Student: Let's start with the surface the nanobody covers. The target is the DNA/RNA-binding protein Alba-like domain-containing protein, from Ichthyophthirius multifiliis. The starting nanobody lies across one helix, touching Val51, Glu52, Val55, Gln56, Val58, Ala59 and Glu60, and beside it the strand residues Ile69, Leu88 and Val90, with Leu76 and His86 in nearby loops. That is a largely greasy surface with acidic and polar residues along it. Both chains are numbered sequentially.
Target sequence: MSEQQQNQRQQHNSSTINVSRTTTSRTIQTRIKGALNHHEKVTVSGIGSAVENVVQSVAELQQKKLVVIAKTTTNLANQQSQRQSHQLLVELTRGEEFKLGGNQQQEQN
Starting nanobody: QVQLQESGGGLVQAGGSLRLSCAASGNSFIIFAMGWYRQAPGKEREFVAAIILGAPPEYADSVKGRFTISRDNAKNTVYLQMNSLKPEDTAVYYCASLFSNYWGQGTQVTVSS

Predicted starting complex, target first:
């Protein structure tokens, strides 16, 4: 597989988890842990009311030392007026308590 | 029920300092995405500072180097340390959840020349 194909696949197939308002914290955490078994970096994305679930999920995983926050991106820095829709992206890597392979198998039902 | 309670406002001379506190209750994770905003009479509410998860704090250009936002997880509280205050900093200061519609009632900061 060529380096260009790997770069394009990584760009198109980057592990991004889009969170809706109804996606529970448990589901988000399960998806993050699953994606970190296959990727070194996982991005979690939320817009509007979904952002609360992103923050809660990431904070809980960070407390358990399962993830490390590599980068946080918001639309707050560019606001001179108040916007109605907020965006949050959080890039995560594996934390010191993360165990490759184990978490995904335990959550298979 | 999420509640945000500001404290620490008051009257101070230019060049002085104040520390604002924002105590959160009802949700132990809300402090992980908190900000401070301010509104002076006749002006639009403006962003001051934000603290999000483990990311470096963000600041409006007008307060960089003078204000510091911080969080105490054990006390479920966010702070705004305001140094080198100017009359232009006079406003009602609000803490708010950055991504939810929870706001405190506001605390007045008045900086006299």
């Amino acid at each position: 597989m060529s380096e260009q194909q790997q770069n394009q696949r990584q760009q198109h197939n980057s592990s991004t988890i889009n969170v809706s308002r109804t996606t529970t914290s448990r589901t988000i955490q399960t998806r993050i842990k699953g994606a970190l078994n296959h990727h070194e970096k996982v991005t979690v994305s939320g817009i509007g009311s979904a952002v609360e679930n992103v923050v809660q999920s990431v904070a809980e995983l960070q407390q358990k030392k399962l993830v490390v926050i590599a980068k946080t991106t918001t639309n707050l820095a560019n606001q001179q007026s108040q916007r109605q829709s907020h965006q949050l992206l959080v890039e995560l890597t594996r934390g010191e308590e993360f165990k490759l392979g184990g978490n995904q198998q335990q959550e298979q039902n | 029920q999420v509640q945000l309670q500001e404290s620490g406002g008051g009257l101070v001379q230019a060049g002085g300092s104040l520390r604002l506190s924002c105590a959160a209750s009802g949700n132990s994770f809300i402090i992980f995405a908190m900000g401070w905003y301010r509104q002076a009479p006749g002006k639009e509410r403006e962003f001051v500072a934000a603290i999000i998860l483990g990311a470096p704090p963000e600041y409006a250009d007008s307060v960089k180097g003078r204000f510091t936002i911080s969080r105490d997880n054990a006390k479920n509280t966010v702070y705004l340390q305001m140094n080198s205050l100017k009359p232009e900093d006079t406003a009602v200061y609000y803490c708010a959840s950055l991504f939810s519609n929870y706001w405190g009632q506001g605390t007045q900061v008045t900086v006299s020349s």

Tutor: And the nanobody meets it with all three CDRs. Phe29, Phe32 and Ala33 of CDR1 and Leu53 of CDR2 lie mostly over the helix. Ile52 of CDR2 and Leu98 of CDR3 touch Leu76, while Phe99 reaches Val51, His86 and Leu88. Keep in mind that structures and outcomes alike are computed, not measured in a laboratory.

Student: For the first trial, predict the outcome of two mutations on complex formation: tyrosine in place of Ile52 in CDR2, and phenylalanine in place of Tyr102 in CDR3.

Tutor: Complex formation is predicted to be strongly disfavoured, so the parent stays. Ile52 rests against the target's Leu76, while Tyr102 has no steady contact. With both mutations, the model no longer settles on a reliable docked arrangement. Tyrosine's extra bulk and polarity may suit that greasy contact poorly, but the pair can't be separated.

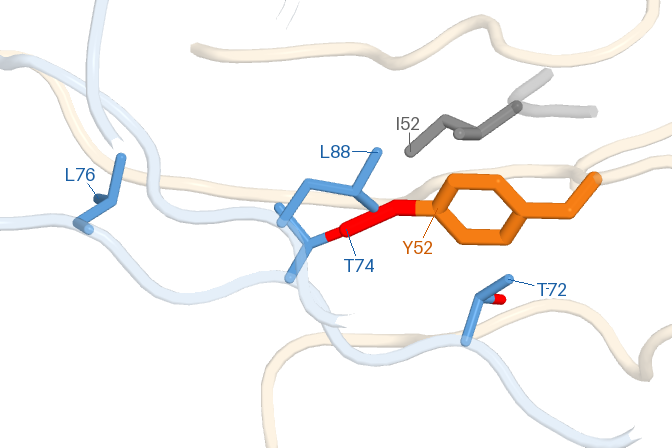
Tyrosine (orange) in place of the binder's Ile52 (gray), with target residues Thr72, Thr74, Leu76 and Leu88 in blue. Each close-up shows one of several predicted models, with close polar atoms joined by dashes; the text counts only contacts that most of the models share.

Student: Next trial, same parent. Tell me whether the variant with tyrosine in place of Asn101, in CDR3, gains or loses affinity for the target.

Tutor: Neither; predicted affinity is about unchanged, and the parent is kept. Asn101 has no steady contact with the target, and neither does Tyr101. The neighbouring Ser100 does lose its hydrogen bond to the target's Glu52, apparently at little cost.

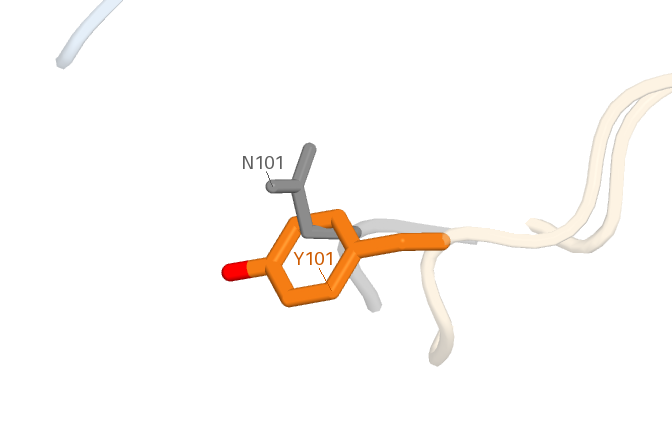
Tyrosine in place of the binder's Asn101, with no target residue close enough to be drawn.

Student: I'm thinking about tyrosine in place of Phe29 in CDR1, together with valine in place of Leu98 in CDR3. Worth it?

Tutor: Probably, yes. A gain in binding is predicted, and this double mutant becomes the new parent. Tyr29 keeps Phe29's contacts with Gln56, Ala59 and Glu60 on the target and adds a hydrogen bond to Glu60. Val98 still touches Leu76, and its backbone now hydrogen-bonds to His86. Tyrosine's polar hydroxyl plausibly suits the acidic end of this patch, though the trial can't say which mutation matters more.

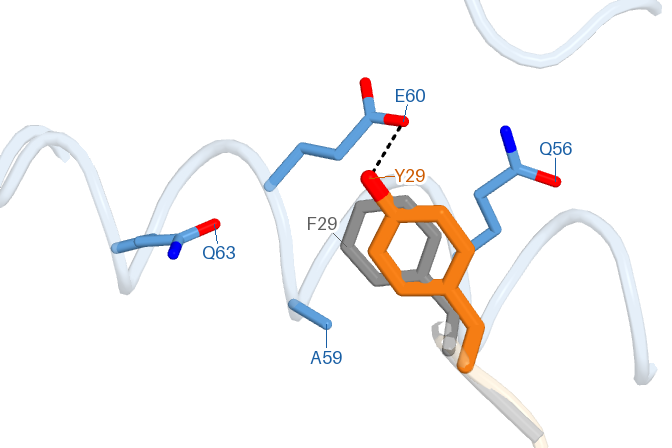
Tyrosine in place of the binder's Phe29, with target residues Gln56, Ala59, Glu60 and Gln63.

Student: From that new parent, predict the outcome of threonine in place of Glu58, in CDR2.

Tutor: Complex formation is predicted to be disfavoured, so the parent stays. Glu58 hydrogen-bonds to the target's Thr74, and the shorter, uncharged threonine makes no steady contact. Elsewhere, Ala33 loses Val55, and Leu53 loses Val58 and Ala59. Losing the hydrogen bond is a likely part of the cost.

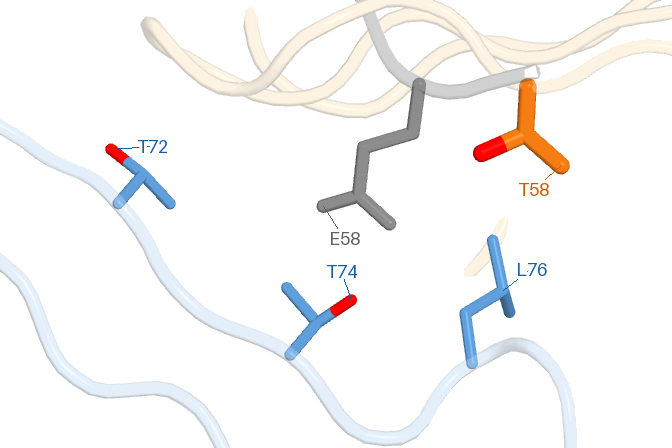
Threonine in place of the binder's Glu58, with target residues Thr72, Thr74 and Leu76.

Student: Staying in CDR2, tell me whether the variant with arginine in place of Leu53 and asparagine in place of Glu58 gains or loses affinity.

Tutor: It loses affinity, by a large margin in the predictions, and the parent is unchanged. Leu53 sits among Val55, Val58, Ala59, Ile69 and Val90 of the target, while Glu58 holds its hydrogen bond to Thr74. The double mutant has no dependable docked arrangement. A positive charge in such a greasy pocket is a plausible problem, but the asparagine may contribute too.

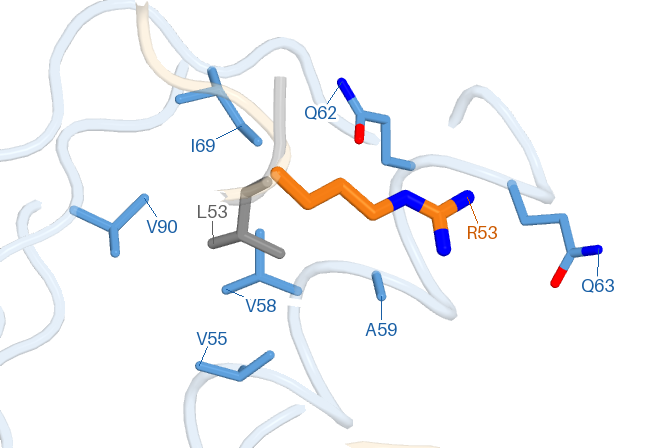
Arginine in place of the binder's Leu53, laid onto the earlier design's pose, with target residues Val55, Val58, Ala59, Gln62, Gln63, Ile69 and Val90.

Student: Now a single mutation, asparagine in place of Ile52 in CDR2. Worth it?

Tutor: Probably not; binding is predicted to fall sharply, and the parent stays. In this parent Ile52 lies against Thr72 of the target. With asparagine there, the modelled complex loses its well-defined docking. Because nothing else changes, the loss belongs to this position. Swapping a greasy side chain for a polar amide is the likely reason.

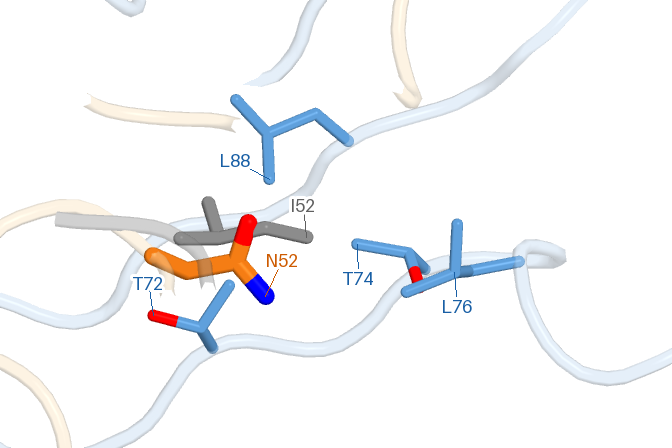
Asparagine in place of the binder's Ile52, with target residues Thr72, Thr74, Leu76 and Leu88.

Student: Predict the outcome of two arginines, one in place of Tyr29 in CDR1 and one in place of Ala55 in CDR2.

Tutor: Complex formation is predicted to be strongly disfavoured, and the parent remains. Tyr29 touches Gln56, Ala59 and Glu60 and hydrogen-bonds to Glu60; the small Ala55 sits against Thr72. The model can't place the double mutant with any certainty. Arginine might have been expected to like Glu60, so the bulk and charge at position 55 could be the trouble, but the trial doesn't isolate either one.

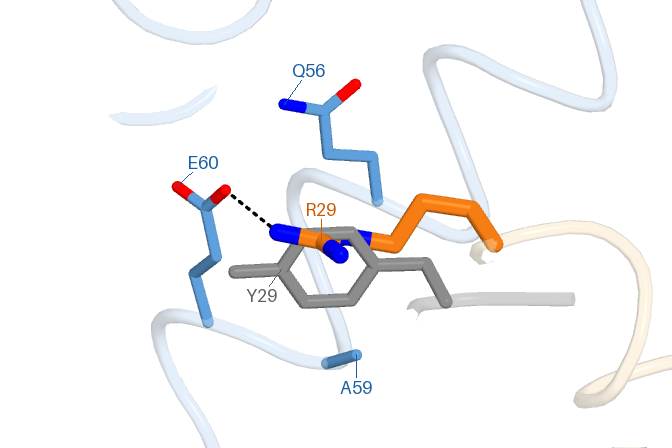
Arginine in place of the binder's Tyr29, with target residues Gln56, Ala59 and Glu60.

Student: Tell me whether the variant with leucine in place of Ile31 in CDR1 and tyrosine in place of Asn101 in CDR3 gains or loses affinity.

Tutor: It gains affinity, according to the predictions, and becomes the new parent. Residue 31 has no steady target contact before or after. Tyr101, however, now lies against His86, where Asn101 touched nothing steadily. That outweighs some losses: Tyr29 gives up Glu60, including the hydrogen bond, and Ala33 gives up Val55. Two aromatic rings meeting is a reasonable explanation, yet the same tyrosine alone made little difference in an earlier parent, so credit stays with the pair.

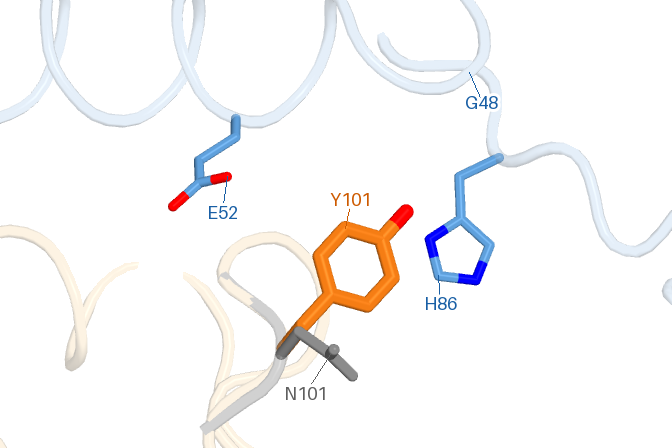
Tyrosine in place of the binder's Asn101, the old binder laid onto the new pose, with target residues Gly48, Glu52 and His86.

Student: From this parent, I'm thinking about isoleucine in place of Leu53 in CDR2, plus glycine in place of Ser100 in CDR3. Worth it?

Tutor: Probably not; binding is predicted to fall, so the parent stays. Oddly, position 53 looks no poorer: Leu53 touches Ile69, while Ile53 touches Ala59 and Ile69 and its backbone hydrogen-bonds to Thr72. Ser100 has only a marginal contact with Glu52, which glycine drops. The visible losses are next door in CDR3, where Phe99 leaves Val55 and Leu76 and Tyr101 leaves His86. Which mutation causes them is unclear.

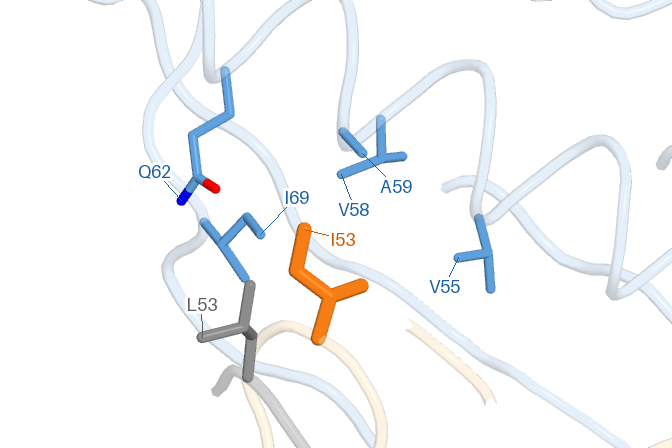
Isoleucine in place of the binder's Leu53, with target residues Val55, Val58, Ala59, Gln62 and Ile69.

Student: Predict the outcome of phenylalanine in place of Tyr29, in CDR1.

Tutor: Complex formation is predicted to be disfavoured, and the parent is kept. The contacts don't explain it. Tyr29 touches only Gln56 here, whereas Phe29 touches Gln56, Ala59 and Glu60; Ala33 and Leu53 gain contacts as well. The mutation removes just a hydroxyl, so that polar group may help in a way the contacts miss.

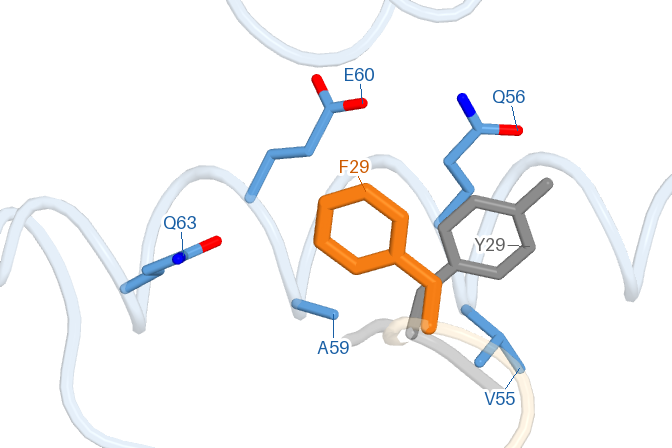
Phenylalanine in place of the binder's Tyr29, with target residues Val55, Gln56, Ala59, Glu60 and Gln63.

Student: Tell me whether phenylalanine in place of Ile52 in CDR2, with tyrosine in place of Phe99 in CDR3, gains or loses affinity.

Tutor: It loses affinity, and the predicted drop is large; the parent stands. Ile52 has only light contact with Thr72, Thr74 and Leu76, but Phe99 is buried among Val51, Val55, Leu76, His86 and Leu88. The variant finds no trustworthy docked arrangement. A polar hydroxyl in Phe99's greasy pocket could be to blame, as could the bulkier ring at 52.

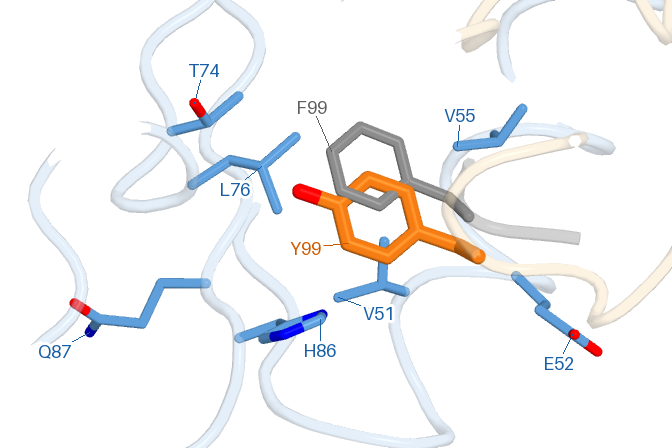
Tyrosine in place of the binder's Phe99, with target residues Val51, Glu52, Val55, Thr74, Leu76, His86 and Gln87.

Student: What about glycine in place of Phe99, on its own? Worth it?

Tutor: Probably not; binding is predicted to fall, and the parent stays. Glycine has no side chain to fill the pocket, leaving only faint contact with Gly48, Ser49, Val51 and His86. The whole nanobody shifts: Tyr29 regains Ala59 and Glu60 and Ala33 regains Val55, but Tyr101 loses His86.

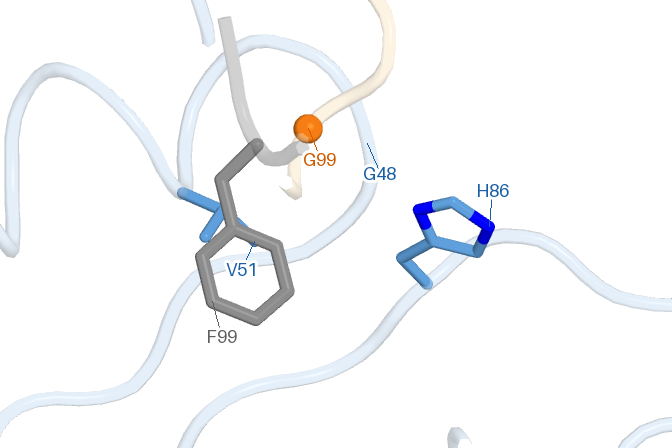
Glycine in place of the binder's Phe99, the old binder laid onto the new pose, with target residues Gly48, Val51 and His86.

Student: Predict the outcome of leucine in place of Phe99 together with glycine in place of Tyr101, both in CDR3.

Tutor: Complex formation is predicted to be strongly disfavoured, so the parent remains. Leu99 keeps Val51 and Val55 but loses Leu76, His86 and Leu88. Gly101 makes no steady contact, so His86 loses both its aromatic partners. Glu58 also drops its hydrogen bond to Thr74, though Leu53 gains Val90. Leucine is greasy but smaller than phenylalanine and not aromatic, which may be part of the loss.

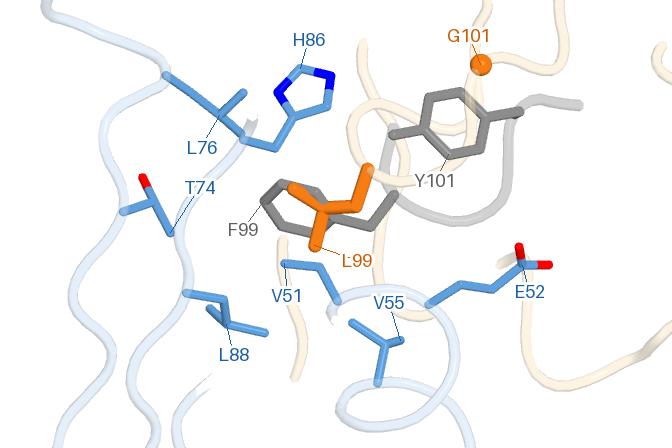
Leucine in place of the binder's Phe99 and glycine in place of Tyr101, with target residues Val51, Glu52, Val55, Thr74, Leu76, His86 and Leu88.

Student: Tell me whether the variant with tryptophan in place of Tyr29, in CDR1, gains or loses affinity.

Tutor: Neither; affinity is predicted to stay about the same, and the parent is kept. Trp29 holds on to Gln56 and also reaches Glu52 and Val55. The extra contacts bring no clear benefit, but another large aromatic with a polar group appears to be tolerated.

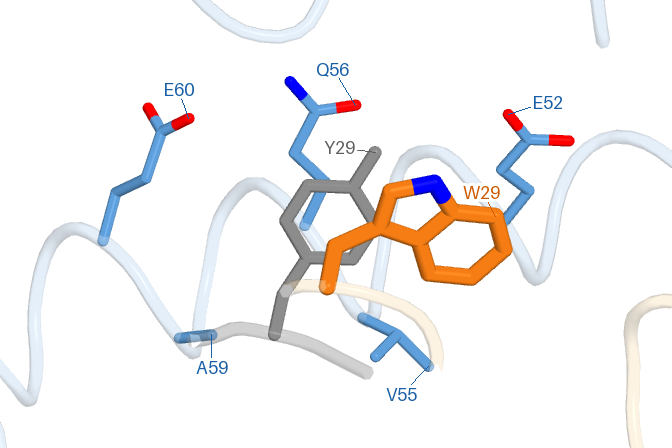
Tryptophan in place of the binder's Tyr29, with target residues Glu52, Val55, Gln56, Ala59 and Glu60.

Student: I'm thinking about histidine in place of Gly54 in CDR2, with tyrosine in place of Phe99 in CDR3. Worth it?

Tutor: Probably not; a large fall in binding is predicted, and the parent stays. His54 gains a contact with Gln62 where Gly54 had none. But Tyr99 touches only Val51 and Glu52, giving up Val55, Leu76, His86 and Leu88. Ala55 also loses Thr72, and Tyr101 loses His86, while Ile52 gains Leu88. Tyrosine's polarity may again fit the greasy pocket badly, though histidine could share the blame.

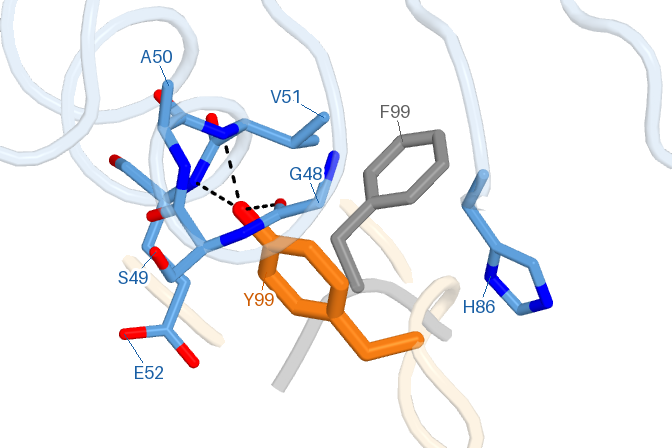
Tyrosine in place of the binder's Phe99, the old binder laid onto the new pose, with target residues Gly48, Ser49, Ala50, Val51, Glu52 and His86.

Student: Predict the outcome of proline in place of Val98, in CDR3.

Tutor: Complex formation is predicted to be favoured, and this variant becomes the parent. Pro98 keeps Val98's contact with Leu76, and its backbone hydrogen-bonds to His86. Tyr29 also gains Val55, and Ile52 gains Thr74. Proline is still nonpolar, so it plausibly keeps the greasy contact while the backbone adds a polar one.

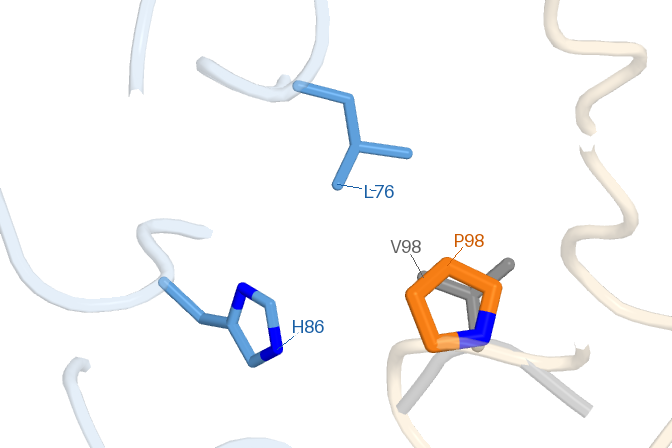
Proline in place of the binder's Val98, with target residues Leu76 and His86.

Student: So which design ends up best overall?

Tutor: That last one. It carries Tyr29, Leu31, Pro98 and Tyr101, and is predicted to be far better than the starting nanobody, with a confidently modelled interface. Whether it really binds is unknown.
Final nanobody: QVQLQESGGGLVQAGGSLRLSCAASGNSYILFAMGWYRQAPGKEREFVAAIILGAPPEYADSVKGRFTISRDNAKNTVYLQMNSLKPEDTAVYYCASPFSYYWGQGTQVTVSS

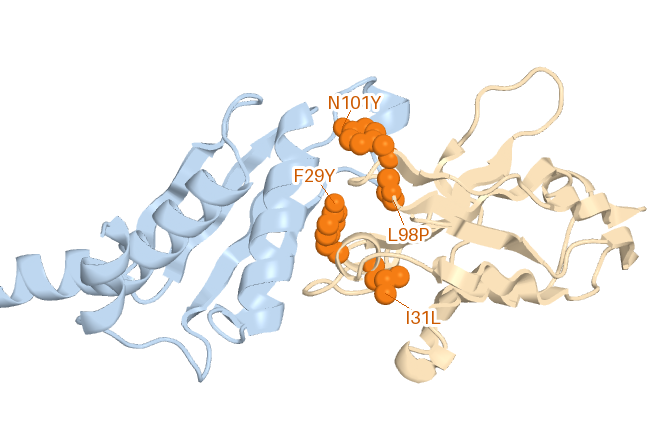
The whole final complex, with the target in pale blue, the binder in pale orange and the side chains that differ from the start as orange spheres.

Student: What does this target want from a binder, then?

Tutor: Above all, the predictions favor phenylalanine at position 99, filling the pocket formed by Val51, Val55, Thr74, Leu76, His86 and Leu88. Glycine alone is worse there, and tyrosine and leucine fare badly, though only in pairs. Position 52 favors isoleucine, against Thr72 and Thr74: asparagine alone is very costly, and the larger aromatics fail in pairs.

Student: And the other positions?

Tutor: Position 29 favors an aromatic with a polar group, tyrosine or tryptophan, over phenylalanine. At 98, proline beats valine, touching Leu76 with a backbone hydrogen bond to His86. Tyrosine at 101 can add contact with Glu52 and His86, but its benefit shows only alongside Leu31. Leucine at 53 looks preferable to arginine or isoleucine, on paired evidence only. Glutamate at 58 is favored over threonine, although its hydrogen bond isn't a steady feature of the final interface.

Student: What should a designer avoid?

Tutor: The predictions advise against polar groups at 52, and probably at 99, and against emptying the Phe99 pocket. Be wary, too, of charge at 53 and of bulk at 54 and 55, where Gly54 and Ala55 lie close to Thr72; those warnings come from paired mutations, so they are more tentative.